User: The target is a histidine triad (HIT) protein from Bacteroidota.

Target sequence: MATIFTKIINGEIPSYKIAENDQFYAFLDINPLSKGHTLVVPKREVDYIFDLSDEELAAMHVFAKHVALIIESVIPCKRIGVAVMGLEVPHAHIHLIPITKESDMIISNPKLKLSSEEFTSISEKINRAFVERFEK

Starting minibinder: SREERKRELARRIERGIDALGALMRRGSATPEAKRRARRLAEKILENARELIKAGVDKQALRDARFILLQLSAGMDVDFSEEADELEKEIQ

Predicted starting complex, target first:
């Protein structure tokens, strides 16, 4: 049974896409801690991030770095926080979270309720910047 | 049996998720589309609540919670309180 993230990667469930390459997919978290909160996932369905090969794991983090730098250039923040958890969806993912203070990374913090227009605006801005930097 | 009931409820939830995903892919946010989405979300909730009574399947509940949040984000049909209700039962 495909995970929810596999369904997003395959386009079966819509997402606010940020970036993509042949191995990885990045999209906005729809339950965000902050504006620009992004998830980076491998297209290969692996539950536990440490079951990825060394090469896949390294490539995932390089891709996540590229995505994080673009988010930082578009979203007002001090830096990008990085977290790996993985208990809610059995599909490896890295959280990239725009932060200004360390308490912004508290997982139990209230989540933002953004409109579909806000999600669209954020994702298009980041995706355009990513494409301009890495695909031209 | 109880296990058969749980598997049936989990499959109903999955079918509801797939139907709601298909609706959201169309990109229409007309009042009619929102009413249809709301009805699908309510069916998913009904099956999730019955699944809780039959014996918790945490992954089915997490998937249900996820699609309710996705609906809120994608079509501005707010099910965030109901998503929080399911989260409490997952914990």
């Amino acid at each position: 049974m495909a995970t929810i993230f596999t369904k997003i990667i395959n386009g079966e469930i819509p997402s606010y896409k940020i970036a993509e390459n042949d191995q990885f997919y990045a999209f906005l978290d729809i339950n965000p801690l902050s504006k620009g909160h992004t998830l980076v996932v491998p297209k290969r369905e692996v539950d536990y991030i440490f079951d990825l090969s060394d090469e896949e794991l390294a490539a995932m983090h390089v891709f996540a770095k590229h995505v994080a730098l673009i988010i930082e250039s578009v979203i007002p923040c001090k830096r990008i926080g990085v977290a790996v958890m993985g208990l809610e969806v059995p599909h490896a993912h890295i959280h990239l979270i725009p932060i200004t203070k360390e308490s912004d990374m508290i997982i139990s913090n209230p989540k933002l309720k953004l409109s579909s227009e806000e999600f669209t605006s954020i994702s298009e801005k980041i995706n355009r910047a990513f494409v301009e930097r890495f695909e031209k | 049996s109880r296990e058969e009931r749980k598997r049936e409820l989990a499959r109903r939830i999955e079918r509801g998720i797939d139907a709601l995903g298909a609706l959201m892919r169309r990109g229409s946010a007309t009042p009619e589309a929102k009413r249809r989405a709301r009805r699908l979300a309510e069916k998913i909730l009904e099956n999730a609540r019955e699944l809780i009574k039959a014996g918790v399947d945490k992954q089915a509940l997490r998937d249900a919670r996820f699609i309710l949040l996705q609906l809120s984000a994608g079509m501005d049909v707010d099910f965030s309180e109901e998503a929080d209700e399911l989260e409490k039962e997952i914990q």

All structures and binding outcomes here are computed predictions, not measurements.

The first step is I17A. In binder helix 1, Ile17 grazes the target's Ile4 and Ile13. Is the variant a weaker or stronger partner?

Model: Weaker, the prediction suggests, so Ile17 stays. Ala17 lightly touches target Ile4, Lys7 and Ile13, but the binder's Arg25, Asp63 and Phe66 lose their packing against target Glu12, Ile4 and Phe5, respectively. Isoleucine's bulk may help seat the surrounding interface.

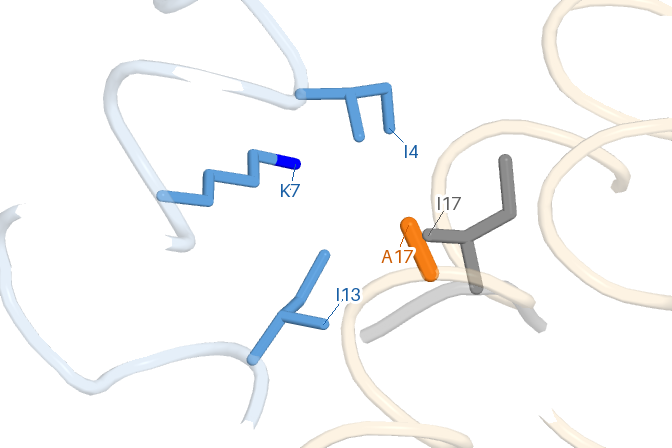
I17A, with the old side chain in gray, the new one in orange, and target Ile4, Lys7 and Ile13 in blue. Each close-up shows one of several predicted models, with close polar atoms joined by dashes; the text counts only contacts that most of the models share.

User: In binder helix 3, Ile67 rests against target Ile13. Briefly: I67Y and binding?

Model: It is predicted to impair binding severely, and is dropped. No reliable bound arrangement emerges, so there are no new contacts to read. The aromatic ring may be too large for the space.

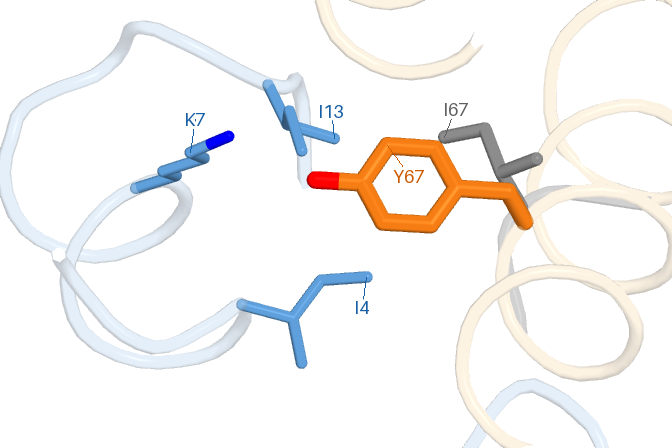
I67Y beside target Ile4, Lys7 and Ile13.

User: Gly21, in binder helix 1, skims target Glu12, Ile13 and Pro14. Estimate whether G21E improves, impairs or maintains binding.

Model: It likely impairs it greatly, with no trustworthy complex predicted. Glutamate probably crowds a close approach while bringing negative charge near target Glu12. Gly21 stays.

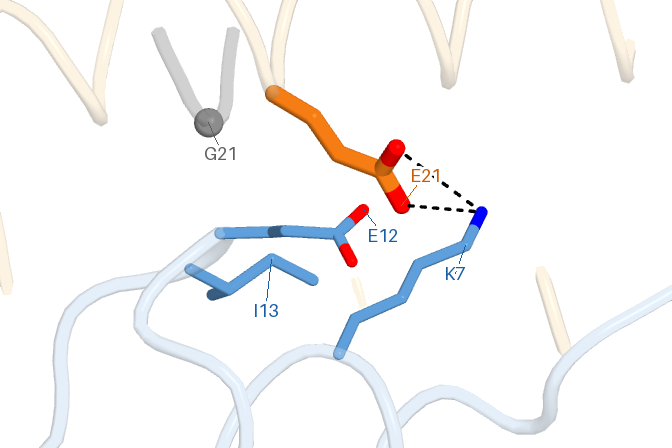
G21E beside target Lys7, Glu12 and Ile13.

User: Asp63, in binder helix 3, lies against target Ile4. Is the D63Y variant a weaker or stronger partner?

Model: Much weaker, by prediction, so Asp63 remains. The binder finds no dependable placement. Tyrosine could suit a hydrophobic neighbor in principle, but there may be no room for it here.

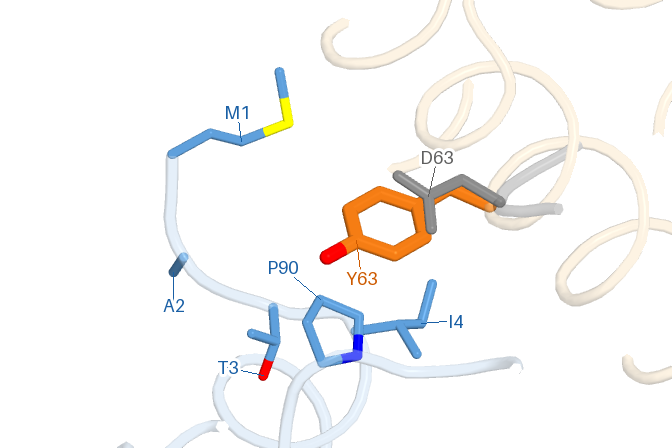
D63Y with target Met1, Ala2, Thr3, Ile4 and Pro90.

User: The binder's loop residue Asp76 sits against target Ser115 and hydrogen-bonds to the backbone and side chain of Ser116. Briefly: D76Q and binding?

Model: It impairs predicted binding and is set aside. Gln76 only brushes target Ser116 and Glu117. Binder Leu69 and Ala73 lose their packing with target Asn31 and Ile30, and binder Asp78 loses its salt bridge to target Lys113. The short aspartate seems to anchor this loop through its hydrogen bonds.

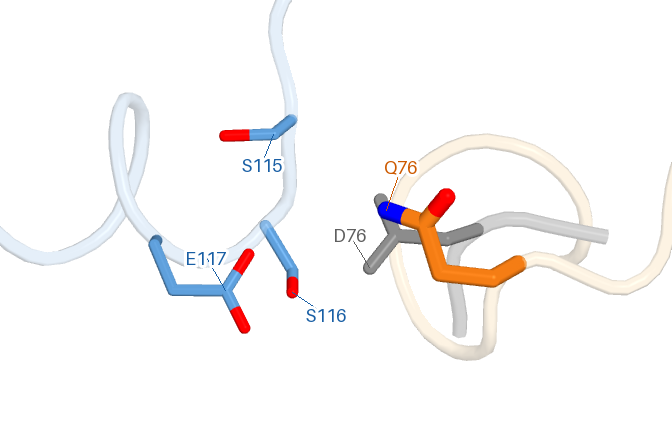
D76Q near target Ser115, Ser116 and Glu117.

User: Arg62, in binder helix 3, leans on target Glu88. Estimate whether R62Y improves, impairs or maintains binding.

Model: It likely improves it, as modelled, giving the best design so far. Tyr62 still lies against Glu88, and binder Gln59 gains a hydrogen bond to that residue's backbone. The stiffer ring may settle the helix against this target loop.

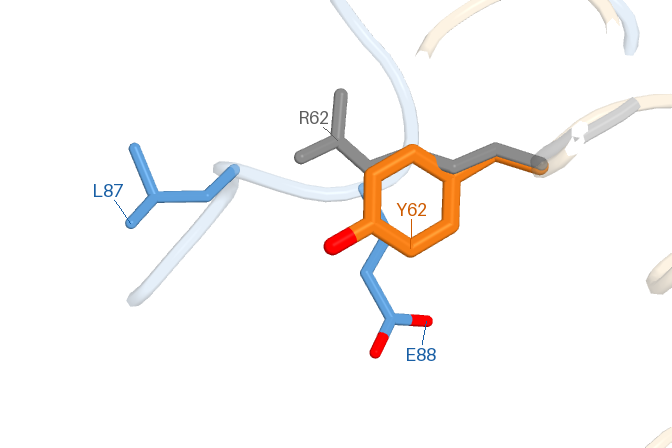
R62Y beside target Leu87 and Glu88.

User: Next come I17T, Y62R and D78E together. Binder Ile17 grazes target Ile4 and Ile13, Tyr62 rests on target Glu88, and the loop's Asp78 just reaches target Lys113. Weaker or stronger?

Model: Far weaker in the prediction, so none is kept. Thr17 retains the light contacts, while Glu78 has no lasting one. Arg62 contacts target Glu88 and bonds to its backbone, but binder Gln59 loses its own bond there. Undoing R62Y and shrinking Ile17 plausibly both cost something, though this step cannot separate the edits.

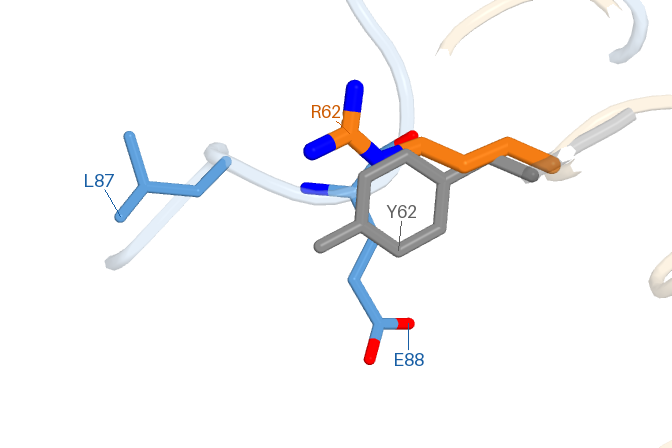
Y62R beside target Leu87 and Glu88.

User: Gly74, in binder helix 3, makes only glancing contact with target Tyr16 and Ser116. Briefly: G74F and binding?

Model: It improves computed binding and joins R62Y in the best design so far. Phe74 lies across target Pro14, Ser15 and Tyr16, probably burying surface that glycine leaves uncovered.

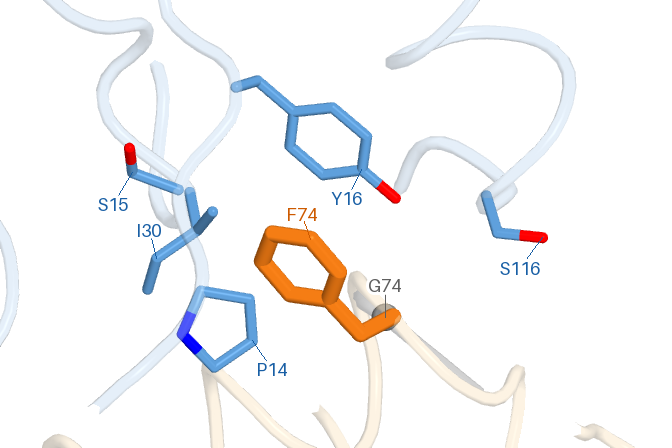
G74F with target Pro14, Ser15, Tyr16, Ile30 and Ser116.

User: Ser80, in binder helix 4, brushes target Lys113. Estimate whether S80Y improves, impairs or maintains binding.

Model: It likely maintains it, with little predicted change, so Ser80 stays. Tyr80 settles against Lys113, but binder Asp78 loses its salt bridge to that lysine. The gain and loss may cancel.

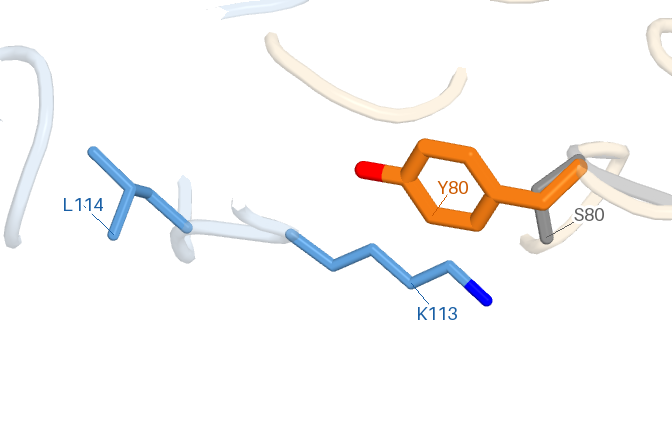
S80Y near target Lys113 and Leu114.

User: Now take E14R, F66R and L69I. In binder helix 1, Glu14 touches target Met1 and forms a salt bridge with Lys7. In helix 3, Phe66 nestles among target Ile4, Phe5, Ile8 and Ile30, and binder Leu69 meets target Asn31. Weaker or stronger?

Model: Weaker, it appears from the prediction, and the set is dropped. Arg14 keeps target Met1 but loses the salt bridge, Arg66 retains only target Ile4 and Phe5, and Ile69 contacts target Ile30 and Asn31. Breaking a charge pair and putting charge on a hydrophobic patch are both plausible causes, but neither is isolated.

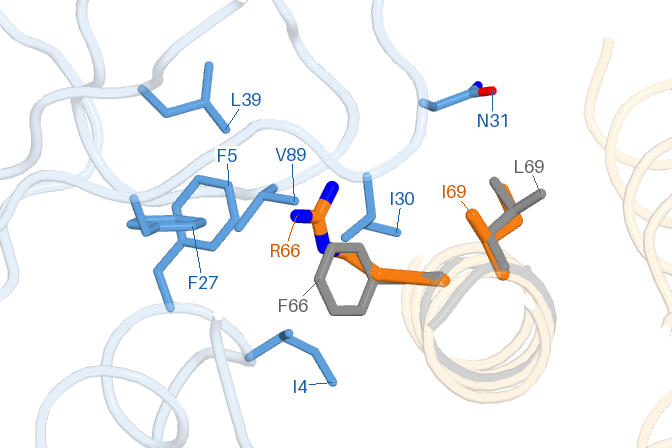
F66R and L69I among target residues including Ile4, Phe5, Ile30 and Asn31.

User: Ala73, in binder helix 3, fits against target Ile30 and Phe119, and its backbone hydrogen-bonds to target Tyr16. Briefly: A73M and binding?

Model: It impairs modelled binding, so alanine stays. Met73 keeps the hydrophobic contacts but loses the Tyr16 bond, and binder Asp76 loses its hydrogen bonds and packing with target Ser116. The longer side chain may wedge the surfaces apart.

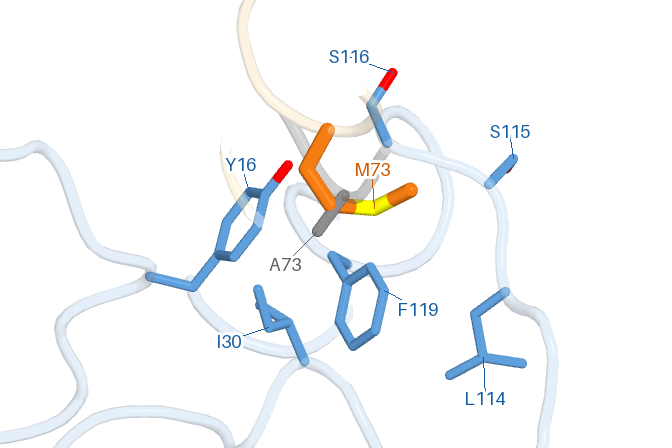
A73M with target residues including Tyr16, Ile30, Ser116 and Phe119.

User: In binder helix 3, Gln59 bonds to target Glu88's backbone and touches Pro90, while Gln70 bonds to target Pro14's backbone. Binder Asp76 holds target Ser115 and Ser116. Estimate the combined effect of Q59A, Q70W and D76G.

Model: They are expected to impair binding and are not carried forward. Trp70 keeps the backbone bond and adds packing with target Ile8, Ile13, Ser15, Phe27 and Ile30. However, Ala59 and Gly76 make no stable contact, and binder Asp78's salt bridge to target Lys113 disappears. The lost polar anchors may outweigh whatever tryptophan offers.

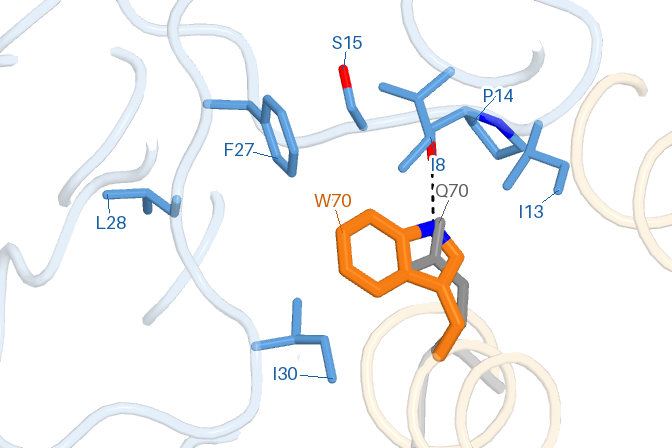
Q70W among target residues including Ile8, Ile13, Pro14, Phe27 and Ile30.

User: Consider G21V, F66L and I67Q. Binder Gly21 skims target Glu12, Ile13 and Pro14; Phe66 covers target Ile4, Phe5, Ile8 and Ile30; and Ile67 meets target Ile13. Weaker or stronger?

Model: Much weaker, as computed, so the best design so far stands. Val21 grazes target Glu12 and Ile13, Leu66 keeps only target Ile4, and Gln67 lies against target Ile4 and Ile13.

Binder Asp18 loses its salt bridge to target Lys7, along with its like-charge approach to Glu12, and binder Arg25 shifts its bond from target Glu12's backbone to Gly11's. Binder Gln70 and Leu71 gain contact with target Ile8 and Pro14. Crowding at 21, reduced coverage at 66 and polarity at 67 could each contribute.

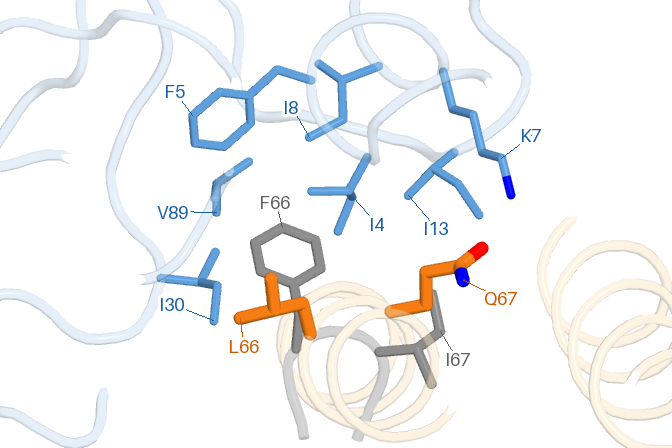
F66L and I67Q with target residues including Ile4, Phe5, Ile8, Ile13 and Ile30.

User: Arg65, in binder helix 3, forms a salt bridge with target Glu88. Briefly: R65K and binding?

Model: Essentially no predicted effect, and Arg65 stays. Lys65 makes the same bridge, suggesting that either positive side chain serves.

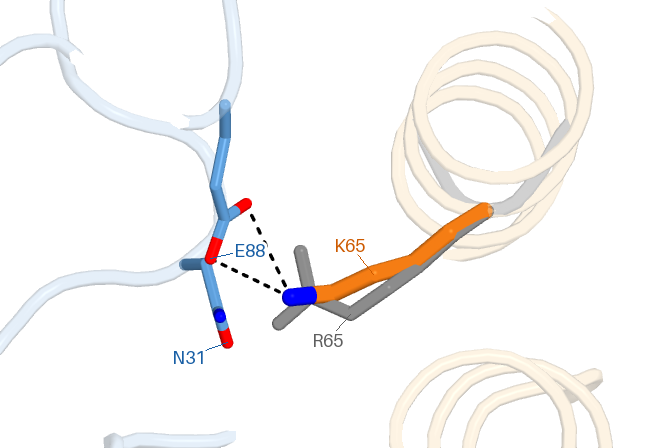
R65K near target Asn31 and Glu88.

User: Glu32, in binder helix 2, has no persistent contact with the target. Estimate whether E32A improves, impairs or maintains binding.

Model: It likely maintains it, according to the prediction, and Glu32 is retained. Ala32 does not engage the target either, which probably explains the result.

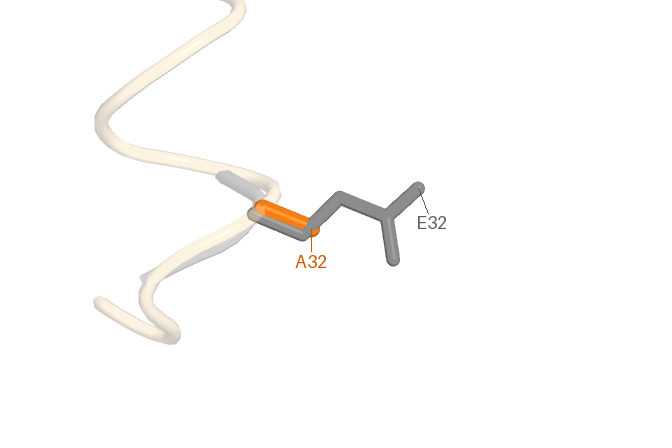
E32A, with no target residue close enough to draw.

User: What about L23H, R26K and Q70T? Leu23 and Arg26, in binder helix 1, make no regular target contact, and binder Gln70 bonds to target Pro14's backbone. Weaker or stronger?

Model: Stronger, the prediction indicates, and all three enter the best design so far. His23 and Lys26 still do not engage the target. Thr70 gives up the hydrogen bond and only brushes target Ile13, Pro14 and Ile30, while binder Arg25 gains a bond to target Gly11's backbone. These contacts do not clearly explain the gain, and no single edit can take the credit.

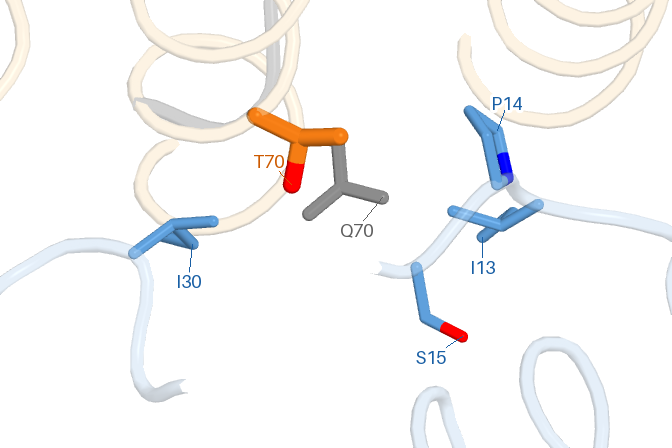
Q70T beside target Ile13, Pro14, Ser15 and Ile30.

User: Which design is best overall?

Model: The one carrying L23H, R26K, R62Y, Q70T and G74F. It is predicted to bind far better than the starting design, with a confidently modelled interface.

Final sequence: SREERKRELARRIERGIDALGAHMRKGSATPEAKRRARRLAEKILENARELIKAGVDKQALYDARFILLTLSAFMDVDFSEEADELEKEIQ

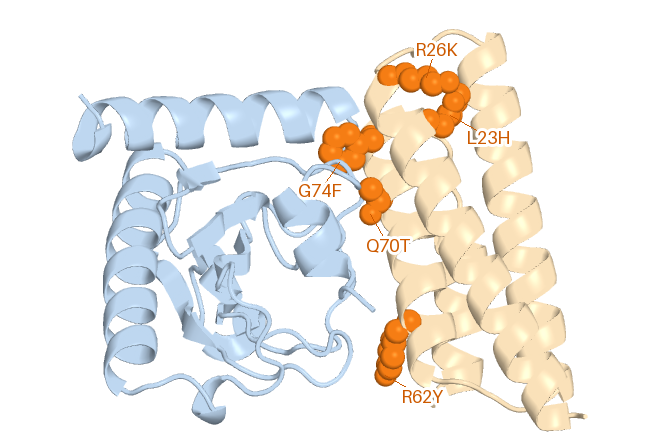
The final complex, with the target in pale blue, the binder in pale orange, and side chains that differ from the start as orange spheres.

User: What does this target want from a binder?

Model: The predictions favor a closely fitted hydrophobic center on binder helix 3: Phe66 against target Ile4, Phe5, Ile8 and Ile30, and Ile67 against target Ile13. Aromatic rings help at binder position 62, beside target Glu88, and at 74, across target Pro14 to Tyr16.

Around that center they favor polar anchors, most clearly the binder's short Asp76 bonding to target Ser116. Arginine or lysine at binder position 65 pairs with target Glu88. The best design also keeps Glu14 and Asp18 paired with target Lys7, Asp78 with target Lys113, and Arg25 and Gln59 bonded to the target's backbone, though none of these is edited alone.

The predictions disfavor added bulk at binder Gly21 and Ala73, tyrosine at 63 or 67, and a smaller residue at 17. Combined edits also caution against replacing Phe66 or making position 67 polar. Extra packing is best avoided where it costs existing hydrogen bonds or salt bridges, since those trades bring no predicted gain here.